# Fitting a minibinder to an Intestinibacter flavodoxin family protein

The binder covers a long surface on its target, a flavodoxin family protein from Intestinibacter: an exposed strand, the helix beside it and a neighbouring cluster of loops. One strand of the 64-residue minibinder pairs with the target's strand, while its helix lies across the loops.

Target sequence: MKNLNLLYFSPTDGTKKVVKEIANGIGCEYKEFDITLAQNRTQKLFFDENDLVIIGVPTYAGRFPKLLKSYLDKISCNKAMAVFAVTYGNRDYEDSLLETKDLFESKGFVGLAGAVFVAEHSSTSKLATNRPNSDDLKIAYDFGVKIKDRLENLNDVSELKLEVPGNFPYVEKISHKFQWLQKQTTLV

Starting binder sequence: NDDDDELYIYRFTIAVAFANDPEDAFIYPVGPYIVTKKEFKEIDLLDMSEEELVEYLKEKGLLQ

Predicted starting complex, target first:
């Protein structure tokens, strides 16, 4: 049985709820590495082939959170498996899942599965209100059950090839205000 | 002209994918969420750039 680890950045608890429910579906004990607060991003972490790590992050401007990229230098990996879970509650997740997968695989993680979930954004309650809800968490739990089944039937980690939605090169946003102004001029 | 009464529709998804099993990938539709043009402008202004988000998180004590 793999050692299950939860590594998540979750300012609004939505990402945390999703990651924990995936873990409930896998159904084994786990360690938690909550890196939401900057003081928790000073610890060096090492994962190896006996580890499965569920990585949970929100989507910022269609991307993996830029503020976390410097912390990745403190994470070392020797063929640990990863499950990538990104959340969004404003606009779209765009390339965030693909970028998250690419960043962690470049460090030596082996991608087993990926998912995107909806979570309420802390600064707007008009979109994705009260998400993740119980139906969403049922999907997260079932995702975890399917991960457990794949772990039990896995022969060779080196043959895993994960593909997720997204595009490279990753989306680059001009200032949000500039895009908004461009939309206003085309409406006239 | 009724610009403020215009409606925008957001459709979100939940999606899952597994290594070596592209046929077991699945997409779960969420929503739609219907907002007015005014509400959309408010939402658009809250969709921060990375730099703006860093400042917001520092202000909220979630980043040092």
């Amino acid at each position: 049985m793999k050692n299950l680890n939860l590594l998540y950045f979750s300012p609004t608890d939505g990402t945390k709820k999703v990651v924990k429910e995936i873990a409930n579906g896998i159904g084994c004990e786990y360690k938690e590495f909550d890196i939401t607060l900057a003081q928790n991003r000073t610890q060096k972490l090492f994962f190896d082939e006996n580890d499965l790590v569920i990585i949970g992050v929100p989507t910022y401007a269609g991307r993996f959170p830029k503020l976390l990229k410097s912390y990745l230098d403190k994470i070392s990996c020797n063929k640990a498996m990863a499950v990538f879970a990104v959340t969004y509650g404003n606009r779209d997740y765009e390339d965030s899942l693909l970028e998250t997968k690419d960043l962690f695989e470049s460090k030596g993680f082996v991608g087993l599965a990926g998912a995107v979930f909806v979570a309420e954004h802390s600064s707007t309650s008009k979109l994705a209100t009260n998400r993740p809800n119980s139906d969403d968490l049922k999907i997260a739990y079932d995702f975890g059950v399917k991960i457990k089944d794949r772990l039990e039937n896995l022969n060779d980690v080196s043959e895993l090839k994960l593909e997720v939605p997204g595009n490279f090169p990753y989306v680059e946003k001009i200032s949000h205000k500039f895009q908004w102004l461009q939309k206003q001029t085309t409406l006239v | 002209n009724d610009d403020d009464d215009e409606l925008y529709i957001y459709r979100f998804t939940i999606a899952v994918a597994f290594a070596n099993d592209p046929e077991d990938a699945f997409i779960y539709p969420v929503g739609p969420y219907i907002v007015t043009k005014k509400e959309f402008k408010e939402i658009d202004l809250l969709d921060m750039s990375e730099e703006e988000l860093v400042e917001y998180l520092k202000e909220k004590g979630l980043l040092q």

All structures and outcomes here are computed, and none has been tested at the bench. Each mutant carries substitutions in the binder and is compared with the incumbent, the best design so far, from which it is made.

## The helix and the binder's loops

Q: Binder Leu53, in the helix, rests against target Tyr60. On the predictions, should L53Y go into the affinity-maturation round?

A: Yes; it seems to boost modelled binding and is carried forward. Tyr53 keeps the Tyr60 contact, reaches target His121 and hydrogen-bonds to Ser122. The likely advantage is that tyrosine offers both a broad ring and a polar tip to a site with aromatic and polar groups.

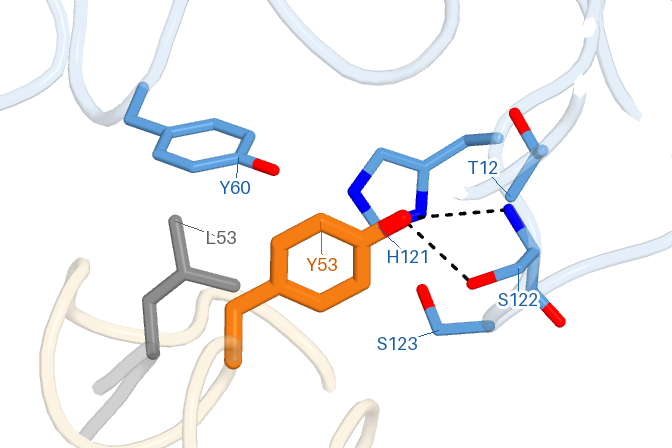
L53Y, with the old side chain in gray, the new one in orange, and target residues including Tyr60, His121 and Ser122 in blue. These views use one predicted model apiece and draw its polar contacts as dashes; the description keeps to bonds found in a majority of the models.

Q: In a binder loop, Ala19 makes a backbone hydrogen bond with target Leu112 and nestles against Leu160, Lys161 and Leu162. Binder Met48, in the helix, grazes target Ser123. Could A19N+M48L give a tighter predicted hold?

A: No, the computed hold stays similar, and the incumbent stands. Asn19 retains the backbone bond and adds hydrogen bonding to target Arg150, while Leu48 only brushes target His176. The new bonding may just repay the cost of placing a polar group among leucines.

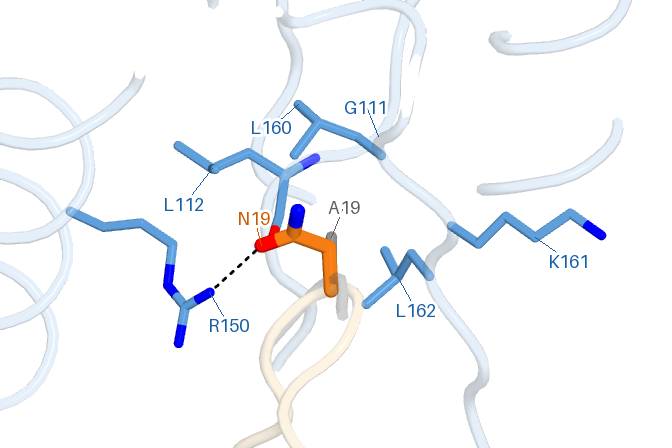
A19N beside target Leu112, Arg150, Leu160 and Leu162.

Q: Binder Ile14, on the pairing strand, touches target Phe117, Asp136 and Ile139. In the binder's helix, Glu50 meets target Tyr60 and Pro65 and hydrogen-bonds to the backbone of Lys66 and Leu67. Is I14V+E50D predicted to be a stronger binder?

A: No, it is predicted to be far weaker and is dropped. Its placement on the target is too uncertain to read contacts from. Both side chains become a carbon shorter, so either could fall short of its partners.

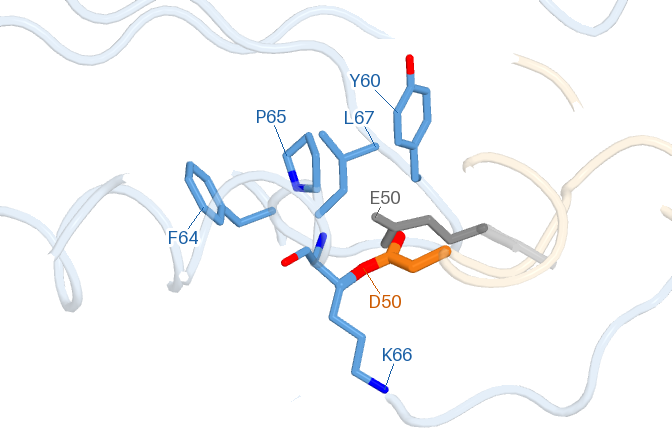
E50D with target Tyr60, Pro65, Lys66 and Leu67.

Q: Binder Gly31 sits in a loop with no lasting target contact. Rank G31T against the incumbent: which is expected to bind more strongly?

A: Neither; they look equivalent in the prediction, so glycine stays. Thr31 also finds no steady partner, which probably explains the tie.

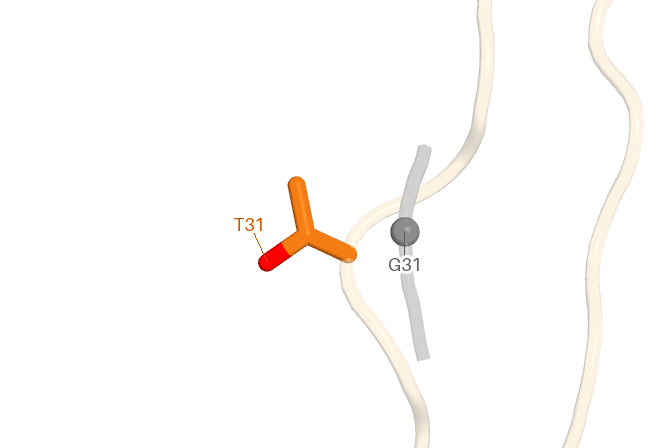
G31T, with no target residue near enough to draw.

## The helix and the neighbouring sheet

Q: Binder Phe26, on the third strand, has no steady target partner, and Ile43 in the helix leans on target Leu127. Do the predictions support taking F26K+I43F into affinity maturation?

A: Yes; the pair seems to improve computed binding, and both substitutions are kept. Phe43 still meets Leu127, and Lys26 lands near the like charge of target Lys146. That pairing looks unfavorable, so the larger ring at 43 is a plausible source of the gain, though neither change is tested alone.

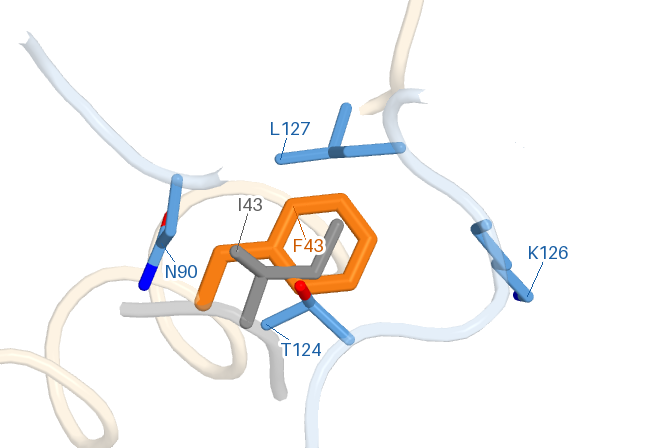
I43F among target Asn90, Thr124, Lys126 and Leu127.

Q: In the binder's helix, Met48 now skims target Ala61, and Ser49 touches target Ser175. Could M48L+S49D tighten the modelled hold?

A: Yes, a tighter hold is predicted, and this becomes the incumbent. Leu48 lies against target Lys173 and Asp49 against target His176. An acid may suit this lysine-bearing stretch. M48L brings no net gain alongside A19N, which hints at Asp49 or the combination, although the background also differs.

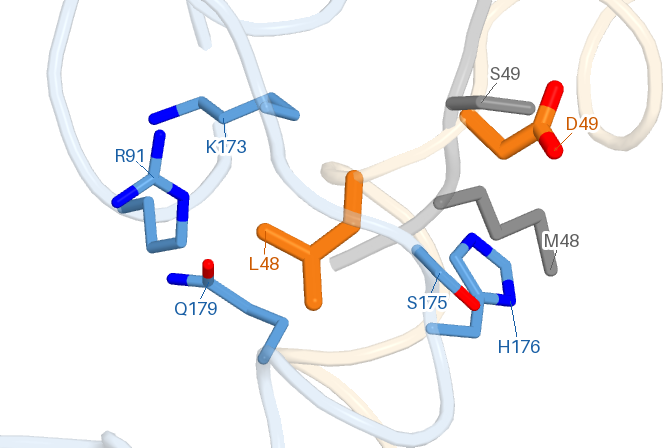
M48L+S49D near target Lys173, Ser175 and His176.

Q: Binder Val30, on the third strand, contacts target Val118 and Arg131, while binder Leu45, in the helix, just reaches target His176. Is V30T+L45K a stronger binder in the model?

A: No, it is computed to be much weaker and is discarded. The binder shifts, Thr30 hydrogen-bonds to Arg131 but leaves Val118, and Lys45 has no stable contact. Replacing nonpolar surface with polar groups, at either site or both, probably costs more than the new bond returns.

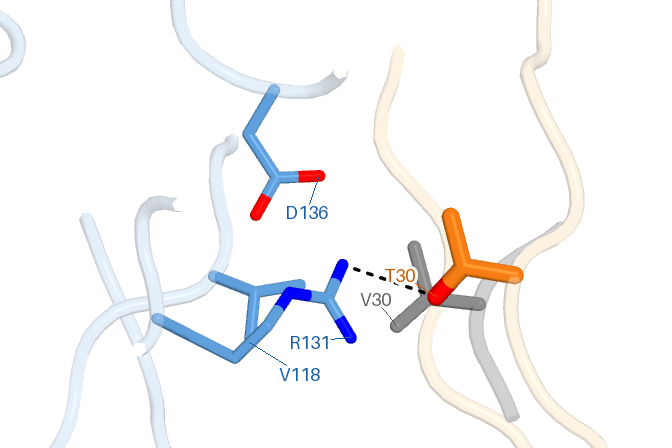
V30T with target Val118, Arg131 and Asp136.

Q: On the binder's helix, Phe40 makes no consistent target contact, while Tyr53 lies against target Tyr60 and now hydrogen-bonds to His121. Between F40W+Y53Q and the incumbent, which has the stronger predicted binding?

A: The incumbent is predicted to bind more strongly and stays. Trp40 reaches target Arg91, while Gln53 touches Tyr60 and bonds to target Ser122 but loses His121. Since tyrosine also outperforms leucine here, the ring may matter, although Trp40 could share the blame.

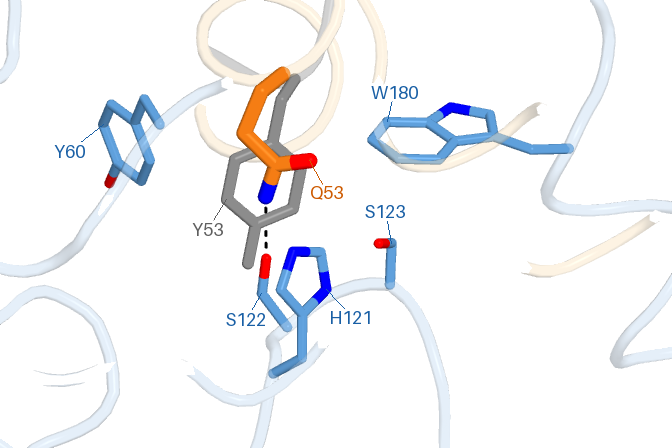
Y53Q beside target Tyr60, His121 and Ser122.

## The strand pairing and the helix's far end

Q: Binder Ala15 pairs with target Val116, backbone to backbone. Going by the model, should A15P enter affinity maturation?

A: No; it seems to undermine predicted binding severely and is left out. Pro15 keeps a backbone bond to Val116 and touches target Tyr93 and Pro165, but binder Phe12 and Ile14 lose contacts. Proline lacks an amide hydrogen and restricts the backbone, so it probably distorts the pairing strand.

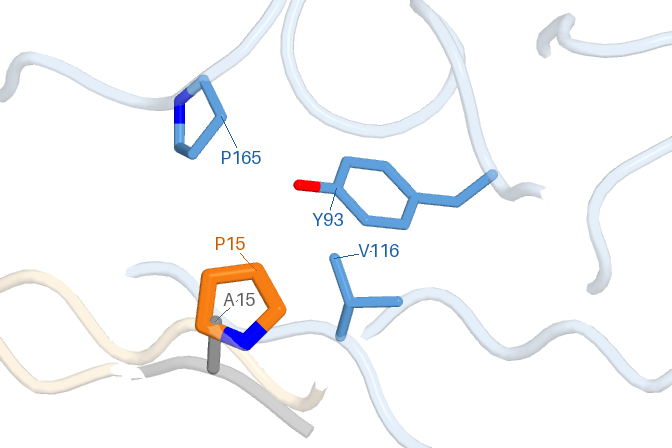
A15P with target Tyr93, Val116 and Pro165.

Q: Binder Lys58, late in the helix, has no settled contact with the target. Could K58L give a tighter computed hold?

A: Yes, the hold is expected to tighten, and Leu58 joins the incumbent. It settles against target Phe9, Pro11 and Thr36. This lone substitution likely works by covering a largely nonpolar patch that suits leucine better than a charged lysine. Contacts also rearrange around binder Glu50 and Glu51.

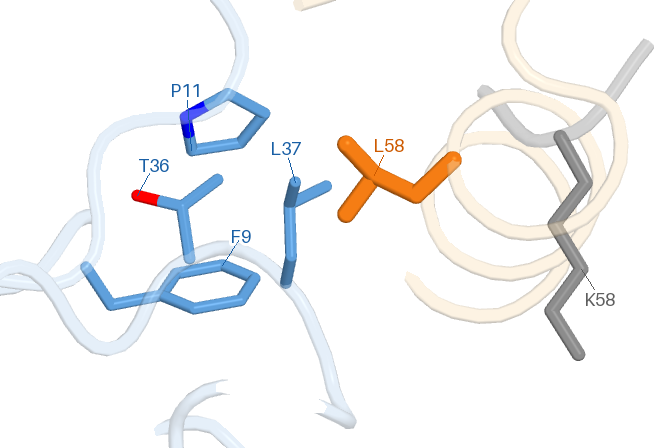
K58L next to target Phe9, Pro11, Thr36 and Leu37.

Q: Binder Ala15 bonds to the backbone of target Val116, and binder Tyr33, on the fourth strand, covers target Leu127 and Ala128. Is A15R+Y33D expected to be a stronger binder?

A: No, it is modelled as weaker and is not kept. Arg15 preserves the backbone bond and touches target Pro165. Asp33 still meets Leu127 and bonds to the backbone of Ala128, but binder Phe12 loses target Arg91 and Leu127. Removing the ring at 33 may loosen this cluster, or the bulky arginine may disturb the strand.

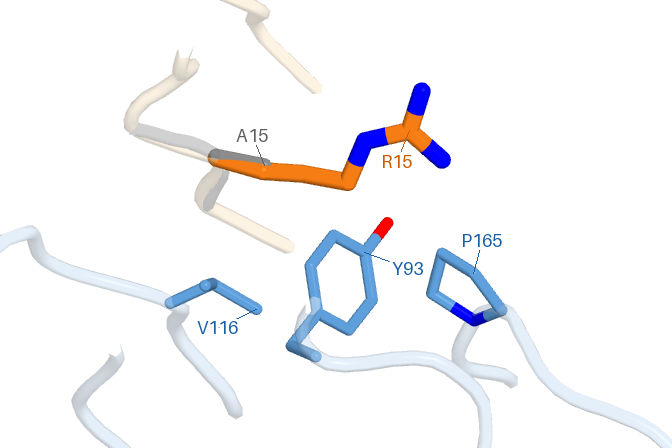
A15R with target Tyr93, Val116 and Pro165.

## The loop pocket and the middle of the helix

Q: Binder Phe12, on the pairing strand, sits among target Tyr88, Gly89, Asn90, Arg91, Val118 and Leu127. Binder Val54, in the helix, touches target Pro11 and Tyr60. Rank F12A+V54I against the incumbent: which binds more strongly in the prediction?

A: The incumbent does, by a wide computed margin, and it remains. Ala12 reaches only Tyr88, and Ile54 only Pro11. An emptied pocket is the likeliest cause, though this pair cannot separate the two effects.

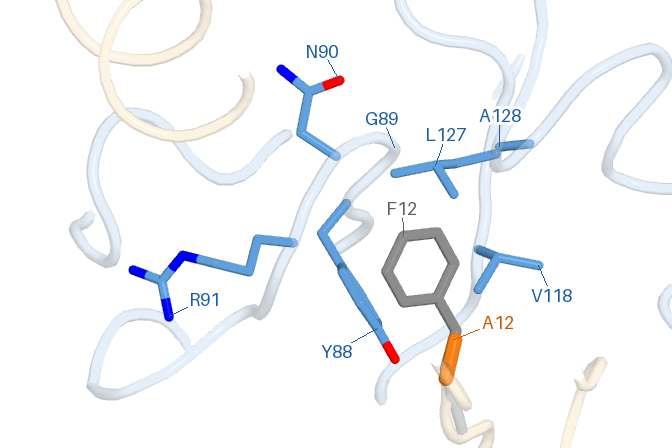
F12A amid target Tyr88, Asn90, Arg91, Val118 and Leu127.

Q: Binder Glu51, mid-helix, lies against target Tyr60 and Pro65 and hydrogen-bonds to the backbone of Lys66 and Leu67. As modelled, does E51F belong in the affinity-maturation round?

A: No; predicted binding appears to fall sharply, so glutamate stays. Phe51 finds no lasting contact, the binder shifts, and its Asp47 loses a salt bridge to target Arg91. A carboxylate can accept hydrogen bonds from backbone amides and a phenyl ring cannot replace them, so the helix probably loses an anchor.

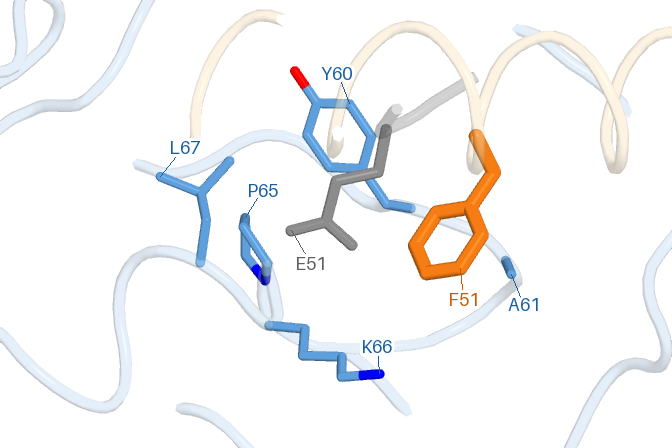
E51F with target Tyr60, Pro65, Lys66 and Leu67.

Q: Binder Phe12 spans the pocket from target Tyr88 and Arg91 to Val118 and Leu127. Could F12D give a tighter predicted hold?

A: No, the modelled hold is far looser, and the mutant is set aside. Asp12 touches only Tyr88 and Val118. It likely leaves space unfilled while paying a penalty for partly burying its charge.

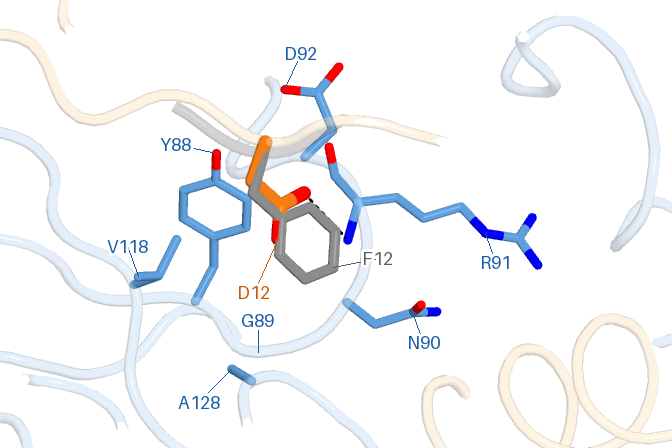
F12D near target Tyr88, Arg91, Asp92 and Val118.

Q: Binder Tyr28, on the third strand, rests on target Ile139, and binder Leu48 contacts target Lys173 and His176. Is Y28F+L48N computed to be a stronger binder?

A: No, it is predicted to bind about as well, leaving the incumbent in place. Phe28 keeps the Ile139 contact, suggesting that the hydroxyl is dispensable. Asn48 trades leucine's contacts for a hydrogen bond to target Arg91, perhaps an even exchange.

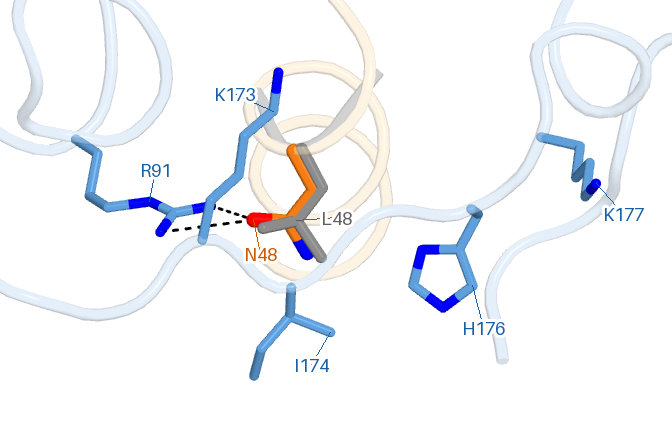
L48N with target Arg91, Lys173 and His176.

Q: Binder Phe12 touches the target segment from Tyr88 to Arg91, along with Val118 and Leu127. Rank F12L against the incumbent: which is modelled to bind more strongly?

A: The incumbent is predicted to bind far more strongly and is retained. Leu12 meets Tyr88, Arg91 and Val118 but misses target Gly89, Asn90 and Leu127. Being hydrophobic is apparently not enough: the alanine, aspartate and leucine results all fit a need for a large, flat ring.

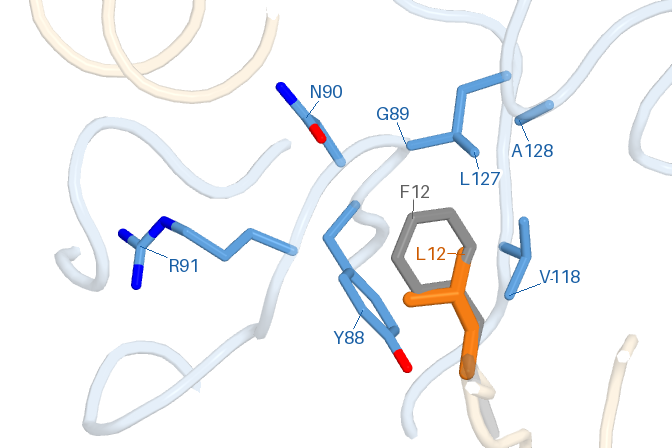
F12L among target Tyr88, Gly89, Asn90, Arg91, Val118 and Leu127.

Q: On the binder's helix, Leu48 touches target Lys173 and His176, and Glu52 forms a salt bridge with target Lys177. Should the predictions send L48K+E52V on to affinity maturation?

A: No; the pair seems to weaken computed binding and is not adopted. Lys48 still touches Lys173, but Val52 loses the salt bridge and gains no steady contact. Both changes make the binder more positive beside target lysines, so either may contribute.

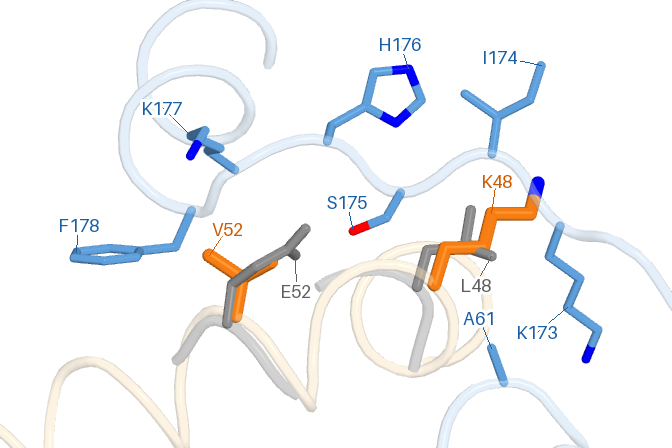
L48K+E52V alongside target Lys173, His176 and Lys177.

## The whole interface

The best design is the incumbent established by K58L. It carries F26K+I43F+M48L+S49D+L53Y+K58L and is predicted to bind far better than the starting design, with a confidently modelled interface.

Final binder sequence: NDDDDELYIYRFTIAVAFANDPEDAKIYPVGPYIVTKKEFKEFDLLDLDEEEYVEYLLEKGLLQ

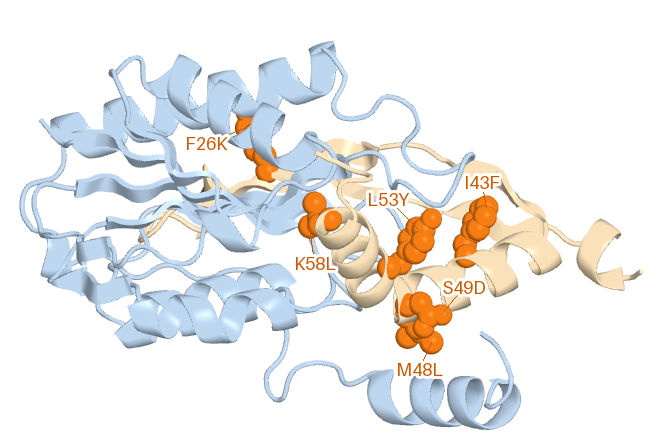
The final complex, with the target in pale blue, the binder in pale orange and the side chains that differ from the start as orange spheres.

The predictions favor a regular binder strand whose backbone pairs with target Val116, Gly114 and Leu112 through Ala15, Ala17 and the adjoining Ala19. Alongside, binder Ile14, Val16 and Phe18 lay nonpolar side chains against the target helix. Position 12 does best with phenylalanine, and every smaller replacement tried fares far worse.

On the binder's helix, they favor leucine at 58 for the patch around target Phe9, and glutamate at 51 for the backbone of target Lys66 and Leu67. Binder Asp44, Asp47 and Glu52 supply acids opposite target Arg91 and Lys177. Binder Tyr53 helps when introduced, though it is not among the final interface contacts. Support for binder Phe43, Asp49, Glu50, Val30 and Tyr33 comes only from paired substitutions, while positions 31 and 48 and the hydroxyl at 28 look more forgiving.

The predictions argue against proline in the pairing strand, a smaller side chain at 12, and a hydrophobic ring in place of Glu51. More tentatively, they disfavor making nonpolar contact residues polar or adding positive charge near target Lys173 and Lys177.